# Shaping a nanobody against an EfeO-type cupredoxin-like domain

An aspartate projects from a loop of the target, an EfeO-type cupredoxin-like domain-containing protein, with a phenylalanine beside it and glutamates nearby. The binder facing this site is a nanobody. All structures and binding changes described here are computational predictions, not measurements.

Target sequence: MVKRALAIAGLALSLTMTQALLAASAWAETPTFTLTFKEDGTFEPQRLEVPAGRFKINLINESKVPVEFESLPLRKEKVLGPGLSSFLVFKISKPGEYPFFDDFHQSVKGTLVVKPAQ

Starting nanobody: QVQLQESGGGLVQAGGSLRLSCAASGSTVGDYPVTWYRQAPGKQREWVATMLSDGEIFYASSVEGRFTLSRDNAKNTVYLQMNSLKPEDTAVYYCNLKERGVHYWGQGTQVTVSS

A model of the two together, with the target as the first chain:
Amino acid sequence: MVKRALAIAGLALSLTMTQALLAASAWAETPTFTLTFKEDGTFEPQRLEVPAGRFKINLINESKVPVEFESLPLRKEKVLGPGLSSFLVFKISKPGEYPFFDDFHQSVKGTLVVKPAQ
Amino acid sequence: QVQLQESGGGLVQAGGSLRLSCAASGSTVGDYPVTWYRQAPGKQREWVATMLSDGEIFYASSVEGRFTLSRDNAKNTVYLQMNSLKPEDTAVYYCNLKERGVHYWGQGTQVTVSS
């Protein structure tokens, strides 16, 4: 079932279109961010600003060694092999600063900055 | 107490093979990431290979195709099979197990590859 097809139909369409539009809007507006692990053993950005709620972080390893997103307070970790990409989905209701690091380059630290929604 | 014991190092001619073992006690190699590192005199520690608990394996480009990680859960041991050895592979090889954010290290085993 194509989501746009749900949005197109007539008066019965207005009921299904409203539901499909709300669902499609929520789907299309899931905040997505990118964290890139670089060849020099660092990552960018070191301060990643995100909204409270549900969001996705794409993880890109541009290096020739394994890397890791790891945050102890969030109990989140993901290892990526050389040159691979992956992602993590988060649901964080409390605004604040949450440290993370790459356990394969432990001296490099980052901060996930969770801002109040809106 | 988690303890790791590396073994299987030695002196070998270029082109030869060695199999390193990393035997664990106080933890389970199948439940946590296990990584081999190596360090030559005067150099920084170098990543060699990692096996994740789900069996995913990654190799450094300098060893890929020549080295093979494997695991024997019944013996609680990870193996590094090293084939086609080169003088550049000469180093002390260390096993690392990461359990719940804590890294445990063995004392290392020397590998010497003569030309």
């Amino acid at each position: 079932m194509v989501k746009r097809a749900l949005a197109i139909a007539g008066l019965a369409l207005s009921l299904t279109m409203t539901q499909a539009l709300l669902a499609a809007s929520a789907w299309a507006e899931t905040p997505t961010f990118t964290l890139t692990f670089k060849e020099d053993g660092t990552f960018e950005p070191q301060r990643l600003e995100v909204p409270a709620g549900r969001f996705k972080i794409n993880l890109i390893n541009e290096s020739k060694v394994p890397v890791e997103f790891e945050s102890l307070p969030l109990r989140k970790e993901k290892v990526l092999g050389p040159g691979l990409s992956s992602f993590l989905v988060f649901k964080i209701s409390k605004p604040g600063e949450y440290p993370f690091f790459d356990d394969f380059h432990q001296s490099v630290k980052g901060t996930l900055v969770v801002k109040p929604a809106q | 107490q988690v303890q790791l014991q590396e073994s299987g190092g030695g002196l070998v001619q270029a082109g030869g093979s060695l199999r390193l073992s990393c035997a664990a006690s106080g933890s389970t190699v199948g439940d946590y990431p296990v990584t081999w590192y190596r360090q030559a005199p005067g150099k920084q520690r170098e990543w060699v290979a990692t096996m994740l608990s789900d069996g995913e394996i990654f190799y450094a480009s300098s060893v890929e195709g020549r080295f093979t990680l494997s695991r024997d859960n019944a013996k609680n041991t990870v193996y590094l099979q090293m084939n086609s050895l080169k003088p550049e592979d000469t180093a002390v090889y260390y096993c690392n197990l990461k359990e719940r954010g804590v890294h445990y290290w063995g004392q290392g085993t020397q590998v010497t590859v003569s030309s």

Residues are numbered sequentially along each chain, not by an antibody scheme. In the starting model, the binder's framework residue Trp47 rests on the target's Val65, Pro66 and Pro82. From its CDR2 loop, Leu52 lies against target Val79, and Phe58 against Gly81 and Pro82. From CDR3, Lys98 forms salt bridges with target Glu68, Glu70, Glu77 and Asp103, while His103 hydrogen-bonds to Asp103 and Gln106.

Each trial modifies the working design, the best binder so far, and is compared with it. Substitutions always refer to the binder.

## The CDR2 face and its surroundings

Trial 1 introduces F58R+G101I, and the variant is predicted to perform far worse than the working design. No reliable bound pose emerges. Phe58 loses the ring that covered target Gly81 and Pro82, and CDR3's Gly101, which only grazed target Glu70, acquires a bulky side chain. Either change could be responsible.

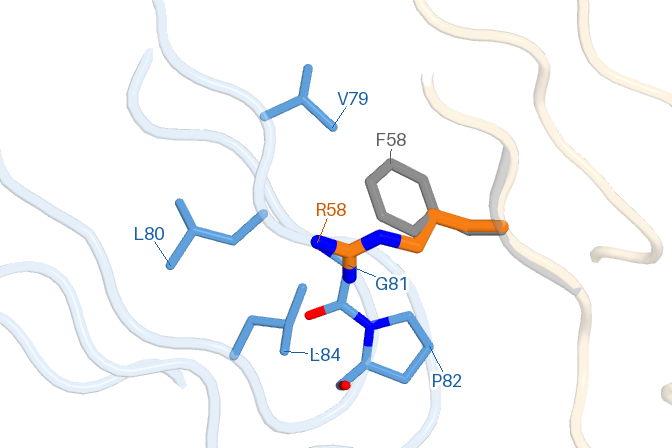
F58R laid onto the earlier pose near target Gly81 and Pro82, with the old side chain gray, the new one orange and target residues blue. The close-ups each come from a single predicted structure, whose polar contacts are dashed; the discussion ignores those that don't recur across predictions.

In trial 2, T50S renders the binder much less potent in the prediction. Thr50 of CDR2 only brushes target Pro66 and Phe104, yet removing its methyl group leaves the model unable to place the binder with confidence. Such light contacts do not explain so large a loss.

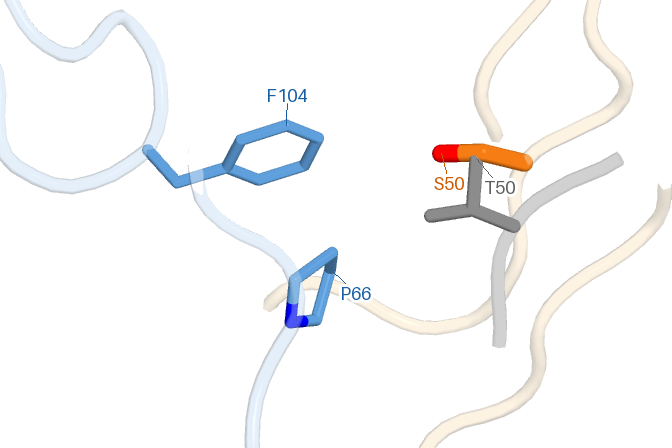
T50S beside target Pro66 and Phe104.

## CDR1 and the acidic patch

Trial 3 makes D31L, which by the model's reckoning gives a stronger binder. Neither aspartate nor leucine at this CDR1 position touches the target consistently, so contacts offer no explanation. Removing a negative charge may help the approach to an acidic site. D31L enters the working design.

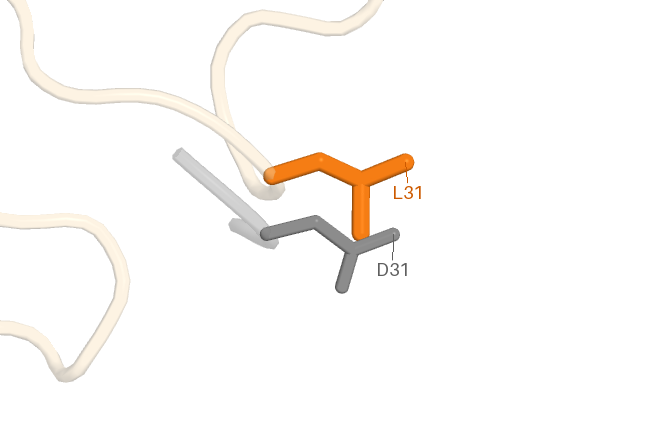
D31L, with no target residue close enough to be drawn.

The K98Q variant of trial 4 performs far worse in the model. Lys98 paired with the target's cluster of carboxylates and packed against Asp103. Neutral glutamine cannot form salt bridges, and the variant has no dependable pose, suggesting that it is a poor partner for this patch.

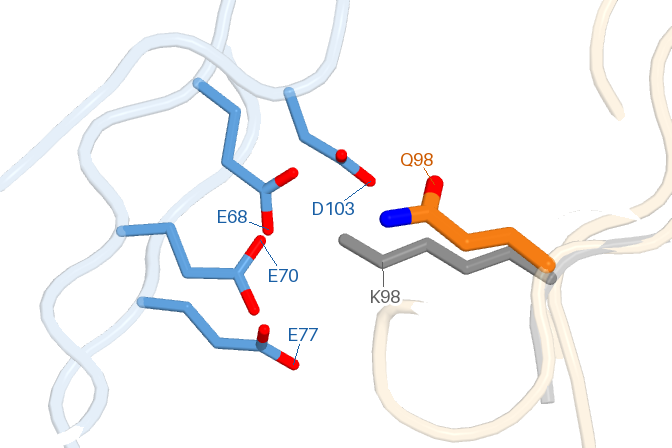
K98Q laid onto the earlier pose among target Glu68, Glu70, Glu77 and Asp103.

## Facing the glycine–proline loop and Phe104

Trial 5 combines T35S+F58T, which is predicted to cut potency sharply. Thr35 of CDR1 lightly touched target Phe104, and Phe58 covered Gly81 and Pro82. Both side chains shrink and no convincing complex forms, so their effects cannot be separated.

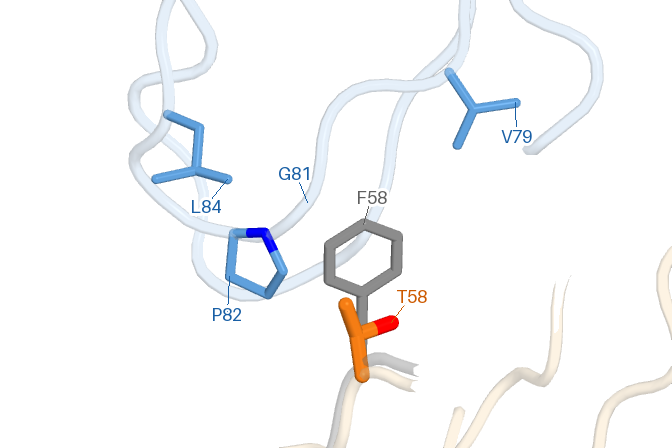
F58T laid onto the earlier pose near target Gly81 and Pro82.

Trial 6 tests F58V alone and yields a much weaker binder by the model's estimate. The pose is again uncertain. Valine is hydrophobic but short and branched, and probably cannot replace a flat ring lying over the target's exposed glycine backbone and proline.

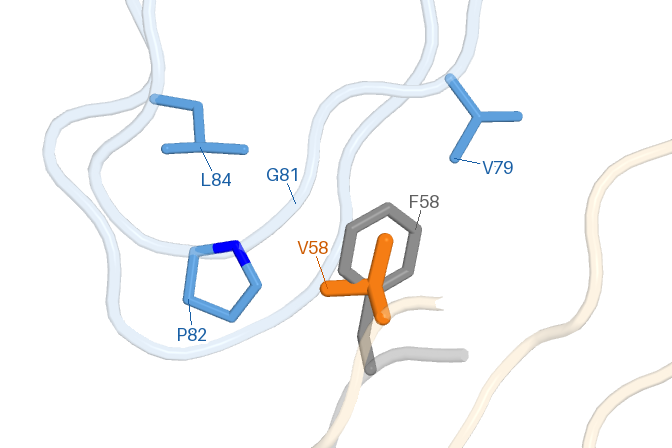
F58V facing target Val79, Gly81, Pro82 and Leu84.

With P33I, in trial 7, predicted performance is far better than that of the working design. Pro33 of CDR1 made no lasting contact, whereas isoleucine just reaches target Glu68, Val79 and Phe104. Elsewhere, the binder's Thr50 and Lys98 now pack against Phe104 and its Arg100 against Leu72, although Lys98 loses its salt bridge to Glu70. The gain plausibly comes from better seating of the whole interface. P33I is carried forward.

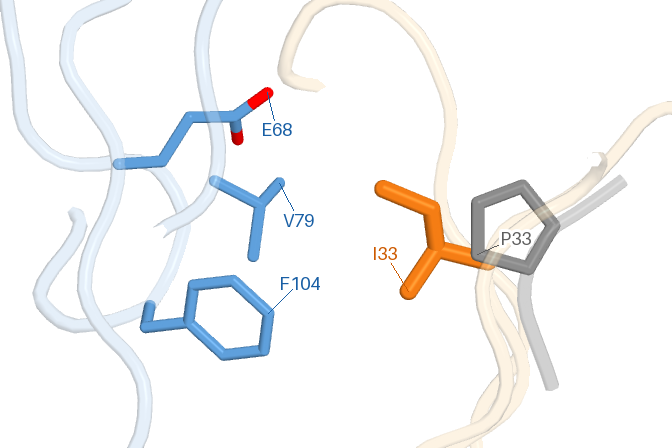
P33I near target Glu68, Val79 and Phe104.

## The CDR3 turn

In trial 8, G101R greatly lowers computed potency. In the working design, the backbone of Gly101 hydrogen-bonds to target Asp103 and Gln106. Arginine instead packs on target Leu72 and Phe101 and brings its positive charge close to Lys109. The binder's Phe58 gains contact with Leu84, but Thr50 leaves Phe104, Arg100 leaves Leu72, and His103 loses its bond to the backbone of Asp103. Glycine likely permits a close approach that a large side chain prevents.

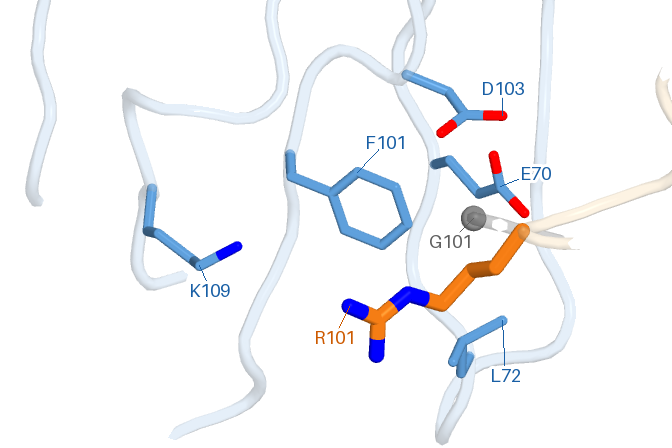
G101R among target Glu70, Leu72, Phe101, Asp103 and Lys109.

Trial 9 pairs R100I+G101R, and the model rates it a far weaker binder. Ile100 only skims target Glu70 and Leu72, while Arg101 packs on Leu72 in place of glycine's backbone bonds. Lys98 regains Glu70, but Thr50 loses Phe104. Changing the neighbor does not rescue arginine at position 101.

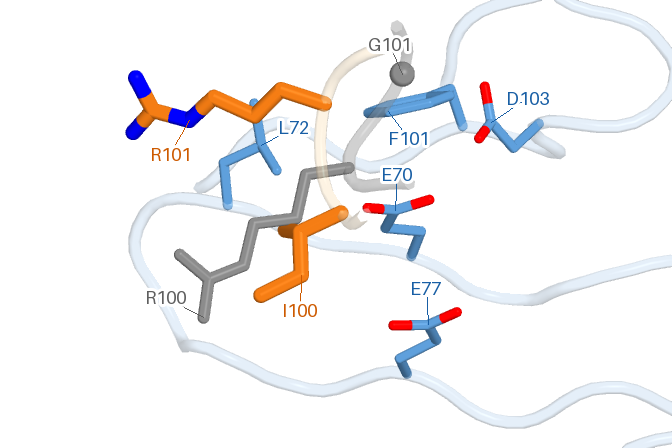
R100I+G101R near target Glu70, Leu72, Phe101 and Asp103.

## Nonpolar contacts across the site

The F58M variant of trial 10 is predicted to perform much worse. Methionine packs on target Pro66 and Gly81 but no longer on Pro82. The binder's Lys98 picks up salt bridges to Glu70 and Glu77, while packing against Phe104 and Leu72 disappears. A flexible chain seems unable to seat the binder as the ring does, and added salt bridges do not compensate.

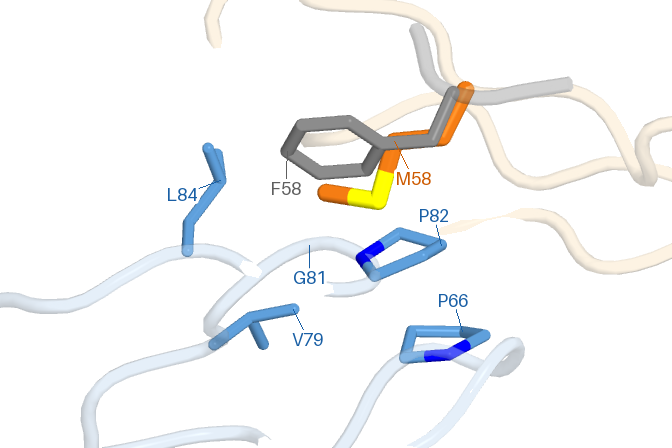
F58M near target Pro66, Gly81 and Pro82.

In trial 11, T35A makes the modelled binder far less potent. Alanine loses threonine's faint contact with target Phe104, and the binder's Thr50 also stops packing on that ring. Thr35 may therefore help organize the surface that receives Phe104.

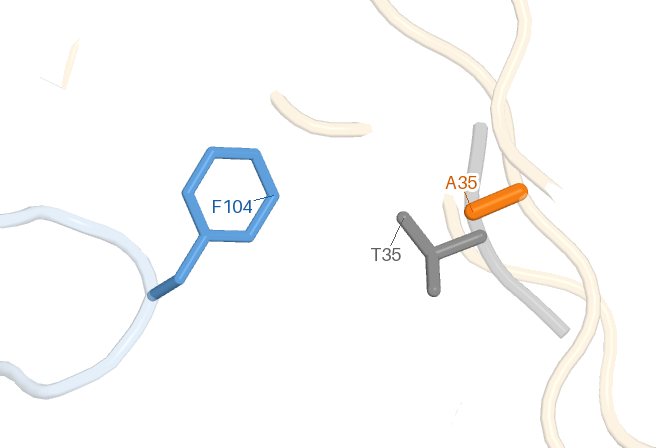
T35A beside target Phe104.

## Around the target's Asp103

Trial 12 introduces T50I+H103Q, a much weaker binder by the model's reckoning. Ile50 keeps contact with target Phe104 and adds Pro66. Gln103 still hydrogen-bonds to Asp103, but lacks histidine's bonds to that residue's backbone and to Gln106, as well as its packing on both. The binder's Gly101 also loses Asp103, and Arg100 loses Leu72. The weakened CDR3 network is a plausible cause, though neither substitution is isolated.

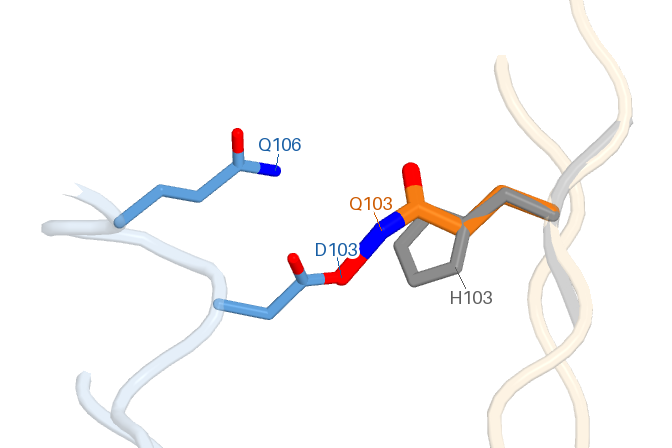
H103Q near target Asp103 and Gln106, with the old binder laid onto the new pose.

Trial 13 makes H103P, which performs far worse in the prediction. No trustworthy pose results. Proline cannot donate hydrogen bonds to target Asp103 or Gln106, and its rigid backbone may distort CDR3.

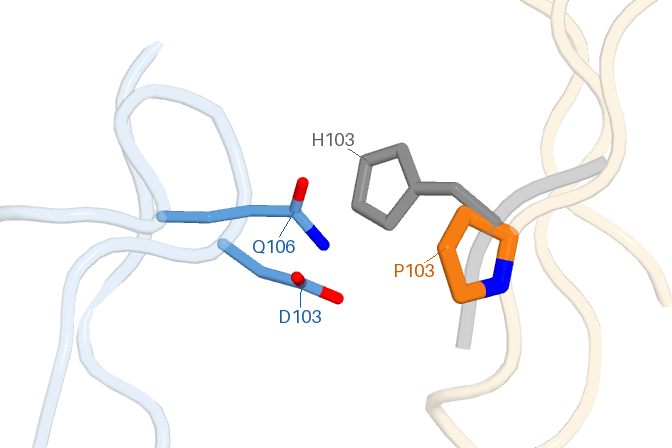
H103P laid onto the earlier pose beside target Asp103 and Gln106.

H103D, in trial 14, is expected to reduce potency greatly. The model again finds no settled complex. A carboxylate replaces the hydrogen-bonding ring and would probably be repelled by target Asp103.

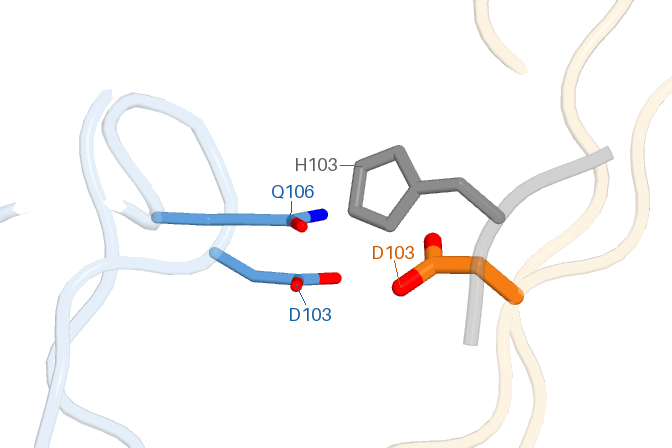
H103D facing target Asp103 and Gln106.

## Val79 and the adjoining loop

In trial 15, L52I gives a weaker binder according to the model. Isoleucine still packs on target Val79. The binder's Tyr32 and Lys98 gain polar contacts with the glutamates, but packing on Phe104 and Leu72 is lost. Branching nearer the backbone may shift how the binder sits.

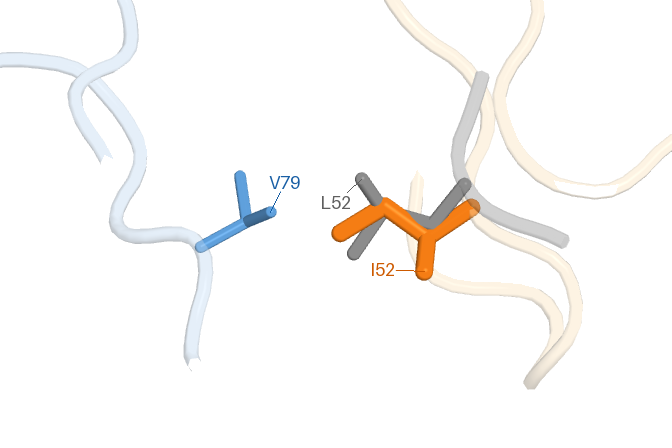
L52I against target Val79.

The F58A variant of trial 16 is computed to perform far worse. It has no well-defined pose. A lone methyl group presumably leaves target Gly81 and Pro82 uncovered, consistent with the valine and methionine results.

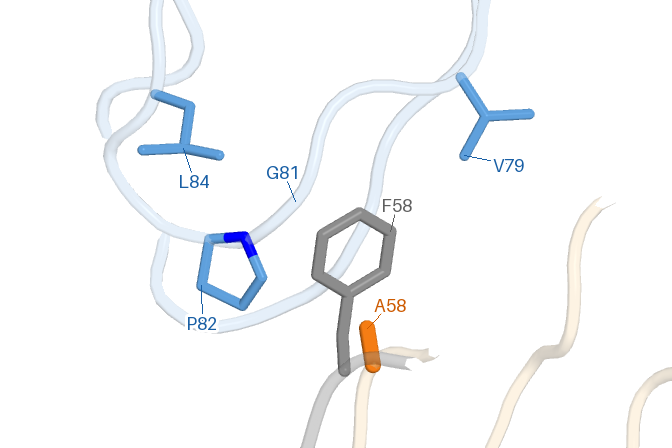
F58A laid onto the earlier pose near target Gly81 and Pro82.

Trial 17 combines I33L+L52K, leaving the binder about equally potent in the prediction. Both new residues pack on target Val79, and Lys52 also hydrogen-bonds to its backbone. The binder's Tyr32 engages Glu77 and Phe58 reaches Leu84, apparently offsetting lost packing on Phe104 and Leu72. The working design stays unchanged.

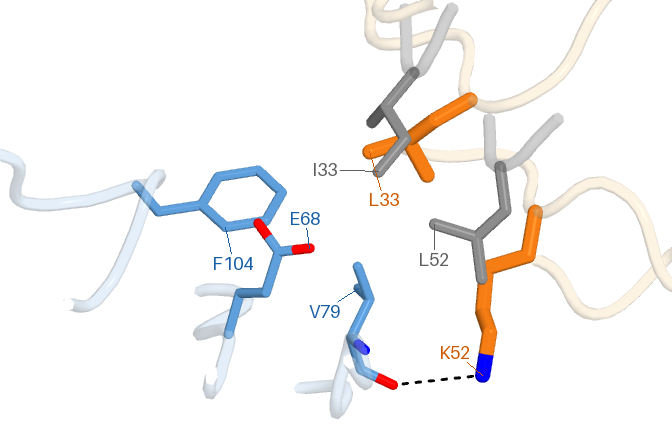
I33L+L52K near target Glu68, Val79 and Phe104.

## Where the acidic patch meets Phe104

Trial 18 introduces K98H+E99R, which the model judges a stronger binder. His98 replaces lysine's salt bridges to target Glu68 and Asp103 with a hydrogen bond to Glu68, while retaining the packing on Asp103 and Phe104. Position 99 only brushes Asp103 before and after, but its charge reversal may suit the acidic surface. The credit belongs to the pair, and both are kept.

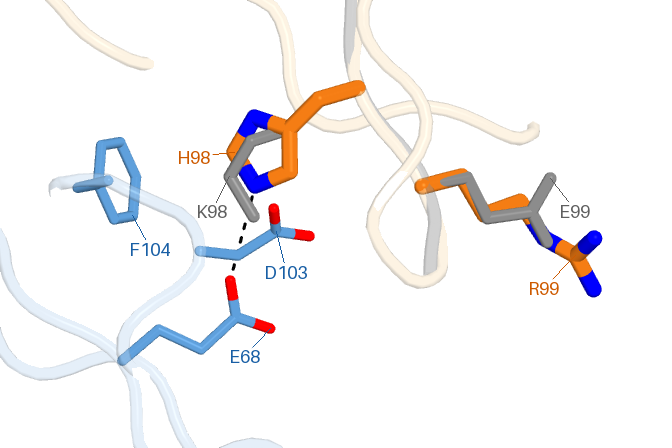
K98H+E99R near target Glu68, Asp103 and Phe104.

## The assembled interface

The best design carries D31L+P33I+K98H+E99R. It is predicted to bind far better than the starting nanobody, and its interface is modelled with confidence.

Final sequence: QVQLQESGGGLVQAGGSLRLSCAASGSTVGLYIVTWYRQAPGKQREWVATMLSDGEIFYASSVEGRFTLSRDNAKNTVYLQMNSLKPEDTAVYYCNLHRRGVHYWGQGTQVTVSS

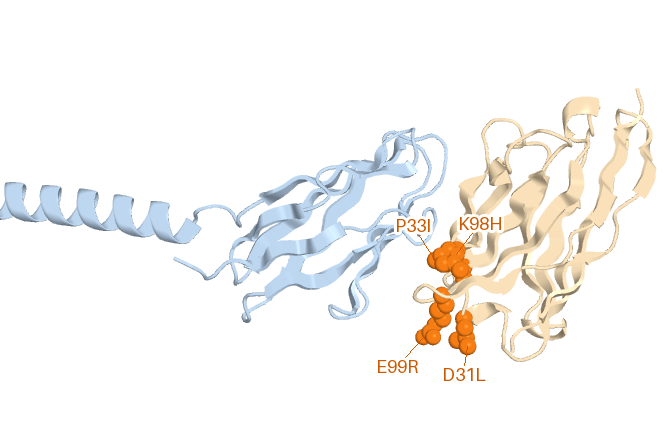
The final complex, with the target pale blue, the binder pale orange and side chains that differ from the start as orange spheres.

## What this target wants from a binder

The predictions favor broad nonpolar coverage of the target's proline-containing loops, supplied by the binder's Phe58 and by Trp47, which is never varied. They favor Ile33 over proline, with Thr35 and Thr50 kept around target Phe104. Against Val79, Leu52 is preferred to isoleucine, although lysine is tolerated alongside Leu33.

At the acidic patch, they favor a binder residue at 98 that both bonds to Glu68 and packs on Asp103 and Phe104: lysine, or histidine accompanied by Arg99. The binder's Gly101 and His103 supply close hydrogen bonds around target Asp103, and Arg100 covers Leu72. Both positions that lose an acidic side chain, 31 and 99, belong to improved variants.

The models argue against replacing the ring at 58, trimming the threonines, adding bulk at 101, or placing glutamine at 98 or proline or aspartate at 103. They also discourage pursuing extra salt bridges at the expense of packing on Phe104.